Reading mutations in a minibinder for a TfoX domain protein

A tryptophan, set on a strand among several methionines, marks the binding site on this target, a TfoX N-terminal domain-containing protein from Actinomycetes.

Target: MPRGTAGRDAPGMTYDRELADRVRAALSAEPGVTEKAMFGGLAFLVDGSLAVAASGKGGLMVRCDPARADELTAADGVARMVMRGKEMDGWLRVTDDVVDDEDALRRWVAVGRDVARQKDPLAPHRSHARGGPLRGGRSITSP

Starting binder, 64 residues: SRRELLKALRELRNLVEEYEKSGKDPKIRKKIAEKMDEIFDRYSGIYNRKEQDELILIYMFYAD

Structure prediction before any mutation:
Amino acid sequence: MPRGTAGRDAPGMTYDRELADRVRAALSAEPGVTEKAMFGGLAFLVDGSLAVAASGKGGLMVRCDPARADELTAADGVARMVMRGKEMDGWLRVTDDVVDDEDALRRWVAVGRDVARQKDPLAPHRSHARGGPLRGGRSITSP
Amino acid sequence: SRRELLKALRELRNLVEEYEKSGKDPKIRKKIAEKMDEIFDRYSGIYNRKEQDELILIYMFYAD
């Protein structure tokens, strides 16, 4: 959601629209994608979970499987996200230099997408296909 | 407790709104950061994925 401004703002105050358009294109064939605009960034949600975000400070924030963080951060320009001195488990920051390459952008978007599609591991019932945004049939699921 | 978490999240959302209305007053940004530290320190064991996602988005908004 835009903040009521129509024009391009000063650097670093809003998300990078060009990066956001490229992420949107990379997700264009994916079902279940929604966007949430905020003052400092644009978030892309997959099946209601945050998958990737384009920060107004540049770069791509990417959800990852925490077990793969050491592997994924071995690449230059990929680091664990640090929030106020604390590592945020399951989140990466990928620099603009890395995602300027379209193949790399698509690969990192896919990482976040795939993790966002995973069910909460504490779910008490078996995993199975979801009924989409409108649950028309009943779910066999129970608590 | 969950009730305390929900109250803290509501307070955080109110601070974000106040910050935007104030024209980005740095005193309010500091209050946002302090509230986020409180939530991360006290409630990290109980907030769910959706709540975590909201915290990440607010961090992205203010910590960058």
């Amino acid at each position: 959601m835009p903040r009521g401004t129509a024009g391009r703002d000063a650097p670093g105050m809003t998300y990078d629209r060009e990066l956001a358009d490229r992420v949107r294109a990379a997700l264009s064939a994916e079902p279940g994608v929604t966007e949430k605009a905020m003052f400092g960034g644009l978030a892309f949600l997959v099946d209601g979970s945050l998958a990737v975000a384009a920060s107004g400070k540049g770069g791509l924030m990417v959800r990852c499987d925490p077990a793969r963080a050491d592997e994924l951060t071995a690449a230059d320009g990929v680091a664990r996200m640090v929030m106020r001195g604390k590592e945020m488990d399951g989140w990466l920051r990928v620099t603009d230099d890395v995602v300027d390459d379209e193949d790399a952008l698509r690969r990192w978007v896919a990482v976040g997408r795939d993790v966002a599609r995973q069910k909460d591991p504490l779910a008490p019932h078996r995993s199975h296909a979801r009924g989409g945004p409108l649950r028309g049939g009943r779910s066999i699921t129970s608590p | 407790s969950r009730r305390e978490l929900l109250k803290a999240l509501r307070e955080l959302r109110n601070l974000v709104e106040e910050y935007e209305k104030s024209g980005k007053d740095p005193k309010i940004r500091k209050k946002i950061a302090e509230k986020m530290d409180e939530i991360f320190d006290r409630y990290s064991g109980i907030y769910n994925r959706k709540e975590q996602d909201e915290l990440i988005l607010i961090y992205m908004f203010y910590a960058d």

Every structure, and every verdict on binding, is computed rather than measured. Each variant mutates the best design so far, initially the starting binder, and replaces it only by ranking higher.

Problem. Binder F61 rests on target M38, F39 and G40, while binder D64 meets target K57 and R93. Classify F61L with D64S as affinity-enhancing, affinity-reducing or neutral.

Solution. Neutral, by prediction. The binder shifts, L61 retains only target M38, and S64 has no steady partner. The lost contacts seem dispensable, or are offset by new ones elsewhere.

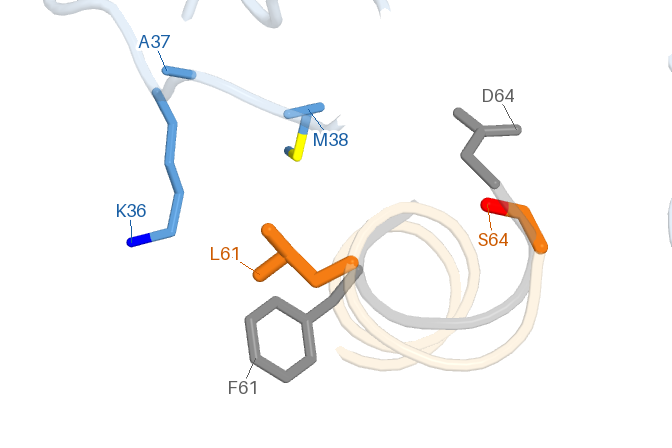
F61L and D64S near target K36, A37 and M38, with the old binder overlaid on the new pose, old side chains gray, new ones orange and target residues blue. In every panel, a dashed line is a polar contact in that particular model; the text follows the consensus of the predictions, so the two can differ.

Problem. Binder I56, in helix 3, nestles against target L50, M81, M88 and W91. True or false: I56M strengthens binding.

Solution. False; predicted binding is essentially unchanged. Methionine keeps target M81 and W91, suggesting that this greasy patch accepts more than one shape.

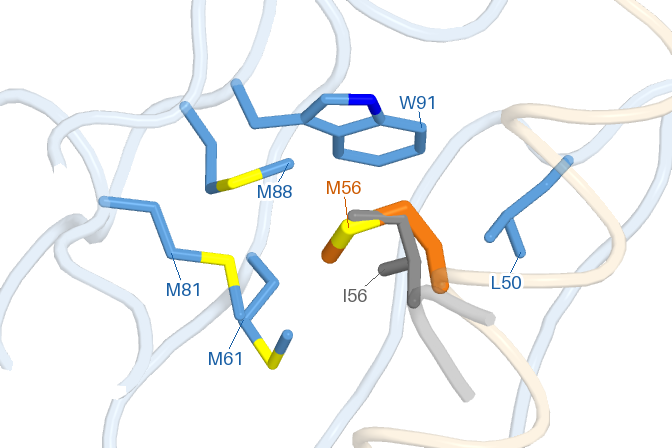
I56M among target L50, M81, M88 and W91.

Problem. Binder E20 grazes target F39, and binder K24 leans on it. Do E20D and K24Y make binding tighter, looser or the same?

Solution. The same, as modelled. Tyrosine takes over the contact with target F39, while the shorter aspartate makes no lasting contact.

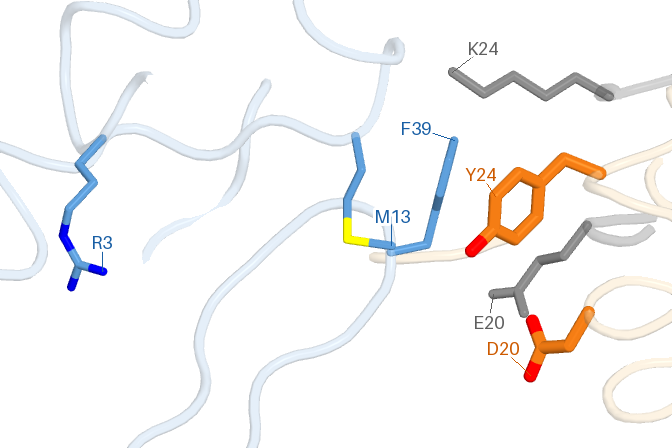
E20D and K24Y near target R3, M13 and F39.

Problem. E20D alone shortens the helix 1 side chain that grazes target F39. Does the target get a stronger partner?

Solution. No, an equivalent one is predicted. Aspartate keeps the charge and the glancing contact, as suits a peripheral position.

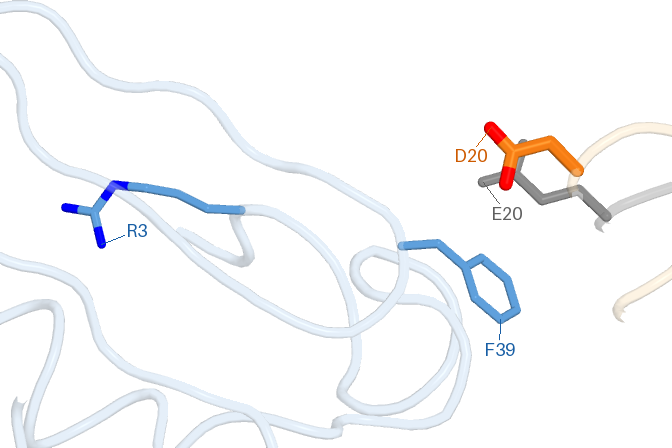
E20D near target R3 and F39.

Problem. Binder M36 brushes target M83. Binder D53 hydrogen-bonds to the target's L50 backbone and forms a salt bridge with its R63. How would you classify M36R with D53P?

Solution. Affinity-reducing, by prediction, with no reliable bound arrangement. Proline removes the charge and probably distorts helix 3, although M36R may contribute.

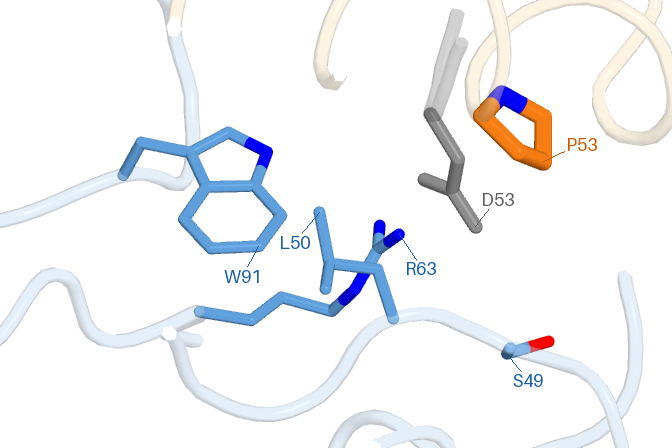
D53P, overlaid on the earlier pose, beside target S49, L50, R63 and W91.

Problem. Binder A33, in helix 2, lies against target R84. True or false: A33V improves binding.

Solution. False; computed binding holds about level. Valine makes no steady contact, so the alanine's packing probably contributes little.

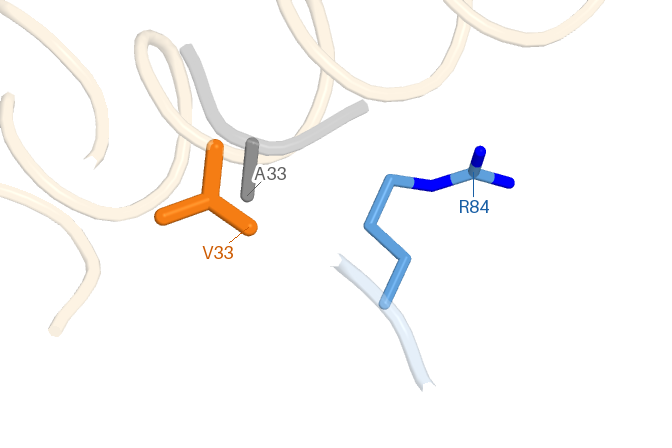
A33V beside target R84.

Problem. Binder R49 hydrogen-bonds to target S49 and the backbone of V115, A116 and Q118, while binder I56 covers the patch around target W91. What is your verdict on R49L with I56P?

Solution. Looser binding is predicted, and the binder cannot be placed with confidence. Leucine cannot make arginine's hydrogen bonds, and proline tends to break helices, so either could be responsible.

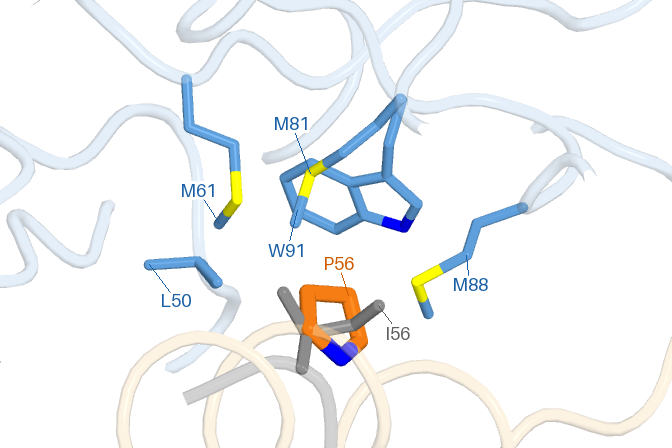
I56P among target L50, M81, M88 and W91.

Problem. Binder D53 pairs with target R63, and binder L57 tucks against target M38, A43 and L50. Does D53M with L57Y make a stronger partner?

Solution. No, a weaker one in the model, with no dependable pose. Methionine cannot form the salt bridge and tyrosine may be too bulky, but their effects are not separated.

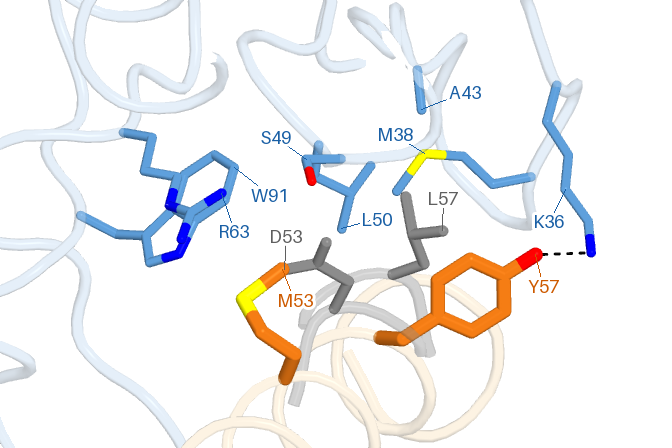
D53M and L57Y near target M38, A43, L50 and R63.

Problem. Binder D53 and D64 form salt bridges with target R63 and R93, respectively. Classify D53L with D64N.

Solution. It is predicted to reduce affinity, and its placement is uncertain. Since D64 is replaced without penalty in the first variant, losing D53 is the likelier cause.

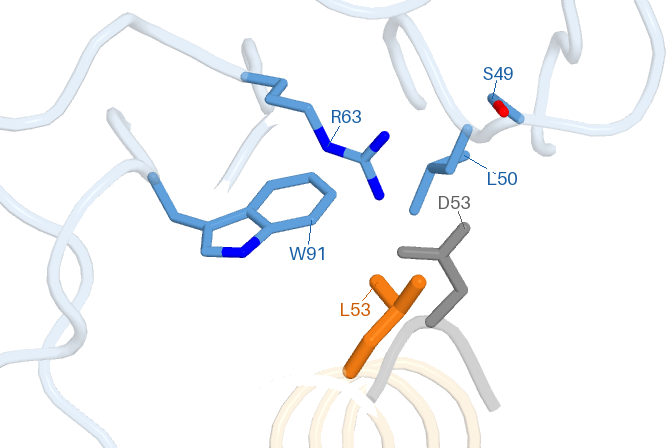
D53L beside target S49, L50, R63 and W91.

Problem. Binder Q52 skims target R63, M88 and D89. Binder Y59 lies on target M81, M83 and R84 and hydrogen-bonds to the V82 backbone. True or false: Q52N with Y59F strengthens binding.

Solution. False; expected binding is much the same. N52 grazes target W91, and F59 covers target M81, V82 and M83. The hydrogen bond appears optional.

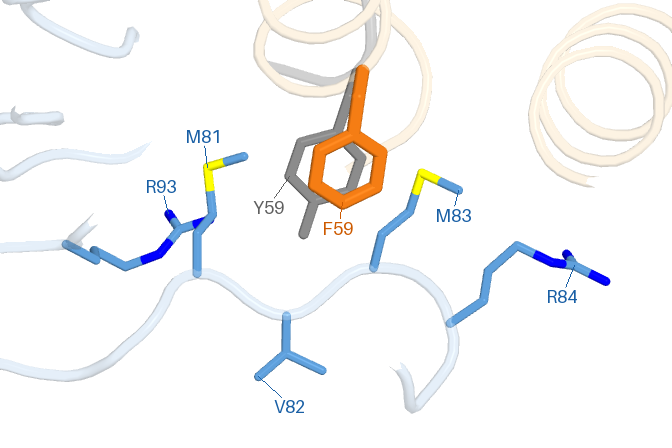
Y59F against target M81, V82, M83 and R84.

Problem. Y59V removes the ring that lies along that same target loop. Tighter, looser or the same?

Solution. The same, by prediction. Valine still reaches target M81 and M83, so modest nonpolar contact seems sufficient.

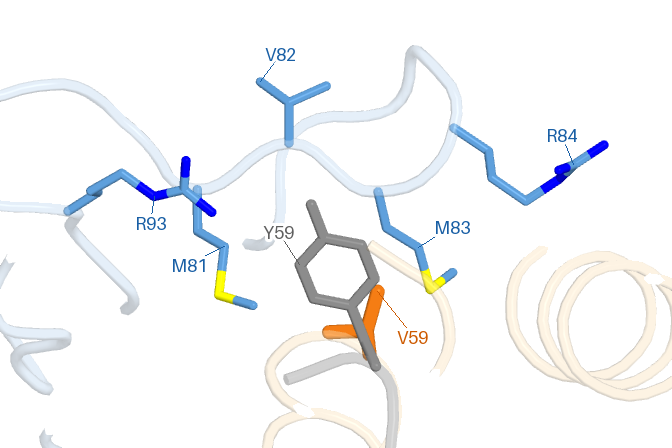
Y59V against target M81, V82, M83 and R84.

Problem. I56V trims the side chain facing target L50, M81, M88 and W91. Is this a stronger partner?

Solution. No, it is modelled as equivalent. Valine keeps all but target M81, again suggesting some freedom in hydrophobic shape.

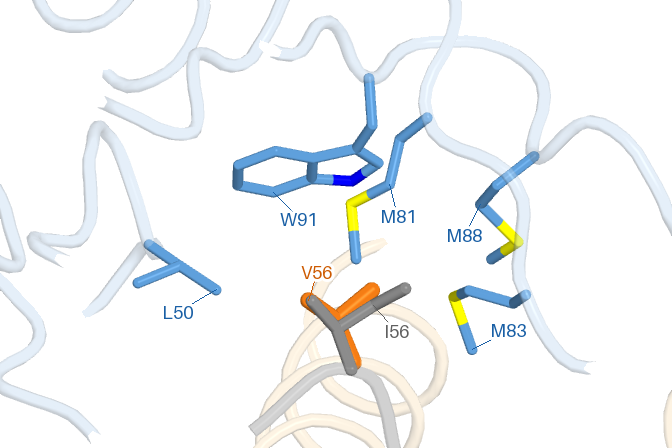
I56V among target L50, M81, M88 and W91.

Problem. Binder L57 faces the target strands at M38, A43 and L50. Does L57W enhance, reduce or preserve affinity?

Solution. It reduces predicted affinity. Tryptophan touches the same three residues, but the binder shifts, perhaps to accommodate the larger ring.

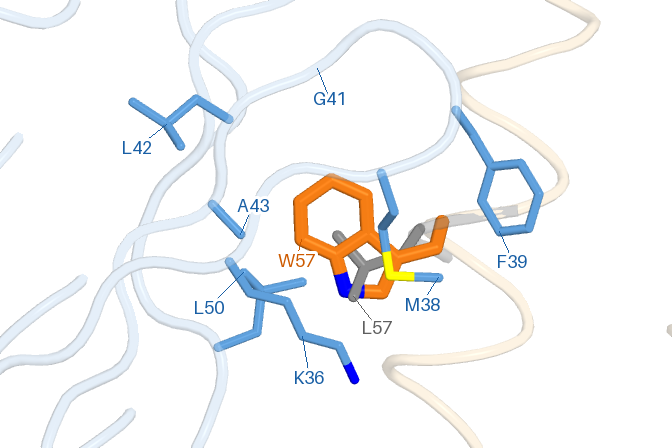
L57W against target M38, A43, L50 and their neighbors.

Problem. Binder M36 brushes target M83, and binder D41 forms a salt bridge with target K86. True or false: M36S with D41L strengthens binding.

Solution. False; modelled binding hardly moves. S36 still brushes target M83, and L41 rests on target K86, where nonpolar contact may compensate for the lost charge pair.

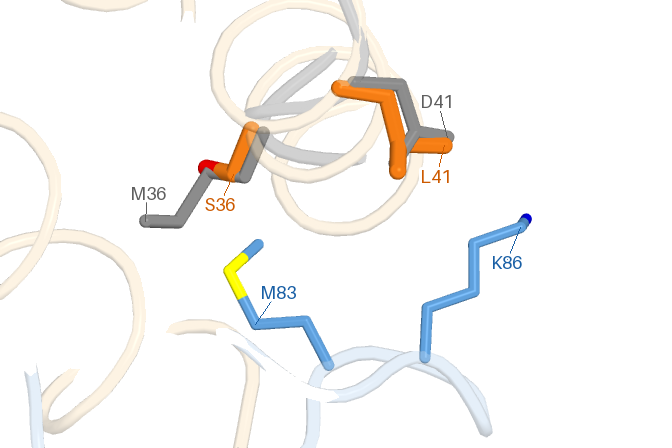
M36S and D41L near target M83 and K86, with the old binder overlaid on the new pose.

Problem. Binder A33 touches target R84, and binder F40 sits on target M83 and M88. What is your verdict on A33G with F40L?

Solution. Tighter, by prediction, and both mutations carry forward. The G33 backbone hydrogen-bonds to target R84, L40 adds target K86 to the two methionines, and binder M36 gains target R84. A few contacts disappear, including binder D64's bridge to target R93. Smaller side chains may let helix 2 fit this loop better, though neither mutation is tested alone.

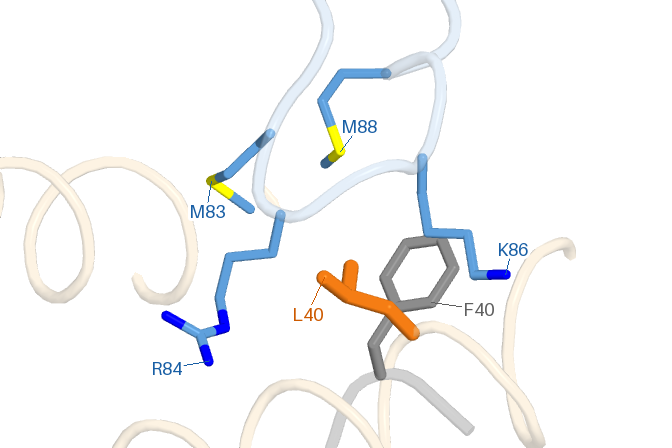
F40L beside target M83, R84, K86 and M88.

Problem. In the best design so far, L57 contacts target K36, M38 and L50. Does L57W give the target a stronger partner here?

Solution. No, a far weaker one is predicted. Tryptophan trades target L50 for A43, and binder M36, L40 and Q52 each lose a contact. Its bulk plausibly disturbs the wider interface.

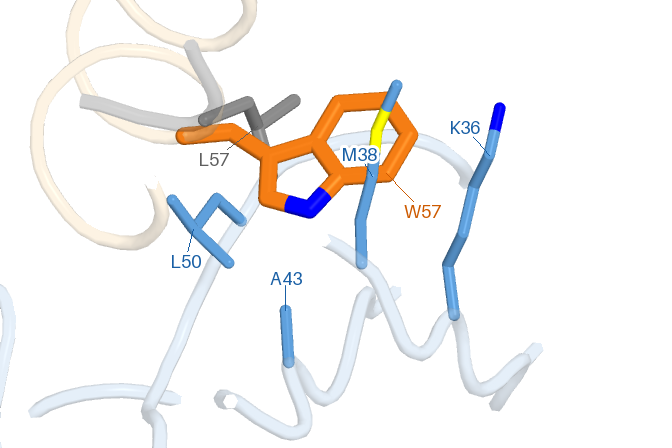
L57W against target K36, M38, A43 and L50.

Problem. Binder F61, late in helix 3, now rests only on target M38. Classify F61T.

Solution. Affinity-enhancing, as computed, so it is kept. Threonine only skims target M38 and F39, while binder Q52 gains contact with target M88. The contacts do not clearly explain the gain.

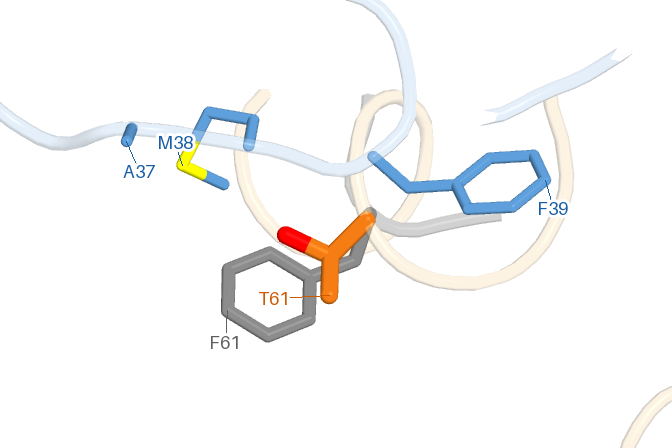
F61T near target A37, M38 and F39.

Problem. Binder T61 skims target M38 and F39, and the terminal D64 now forms a salt bridge with target K57. True or false: T61A with D64T strengthens binding.

Solution. True, predicted binding improves, and both mutations stay. A61 settles on target M38, while T64 gives up the bridge and grazes target G40. A small residue at 61 may seat the helix end better, but either mutation could account for the gain.

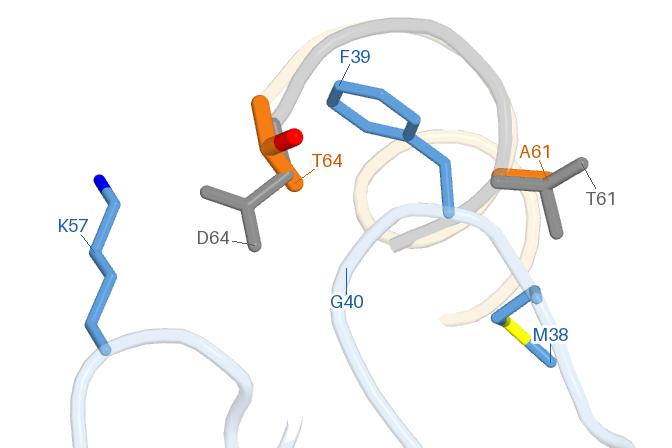
T61A and D64T near target M38, F39, G40 and K57.

The best design overall carries A33G, F40L, F61A and D64T. It ranks far above the start, with a confidently predicted interface.

Final binder: SRRELLKALRELRNLVEEYEKSGKDPKIRKKIGEKMDEILDRYSGIYNRKEQDELILIYMAYAT

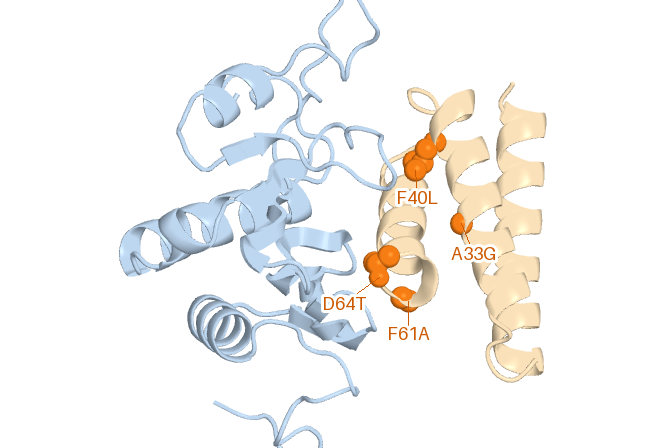
The final complex, with the target pale blue, the binder pale orange and side chains that differ from the start as orange spheres.

The predictions favor a binder whose helix 3 combines polar anchors with moderately sized hydrophobic residues. Keep D53 for the target's R63 and L50 backbone, and R49 for the target backbone at V115, A116 and Q118, remembering that the evidence for both comes from paired mutations. Binder position 56 accepts isoleucine, valine or methionine against target W91, while 57 favors leucine against target M38 and L50. Binder M60, never varied, adds packing on target M38, G41, A53 and M61.

On helix 2, the predictions favor G33 together with L40 along the target loop from M83 to M88, where binder D37 and D41 pair with target R84 and K86. Position 61 does best with a small side chain, 59 needs no ring, and 64 needs no charge. Avoid tryptophan at 57, and be wary of tyrosine there, proline within helix 3 and nonpolar replacements for the two polar anchors.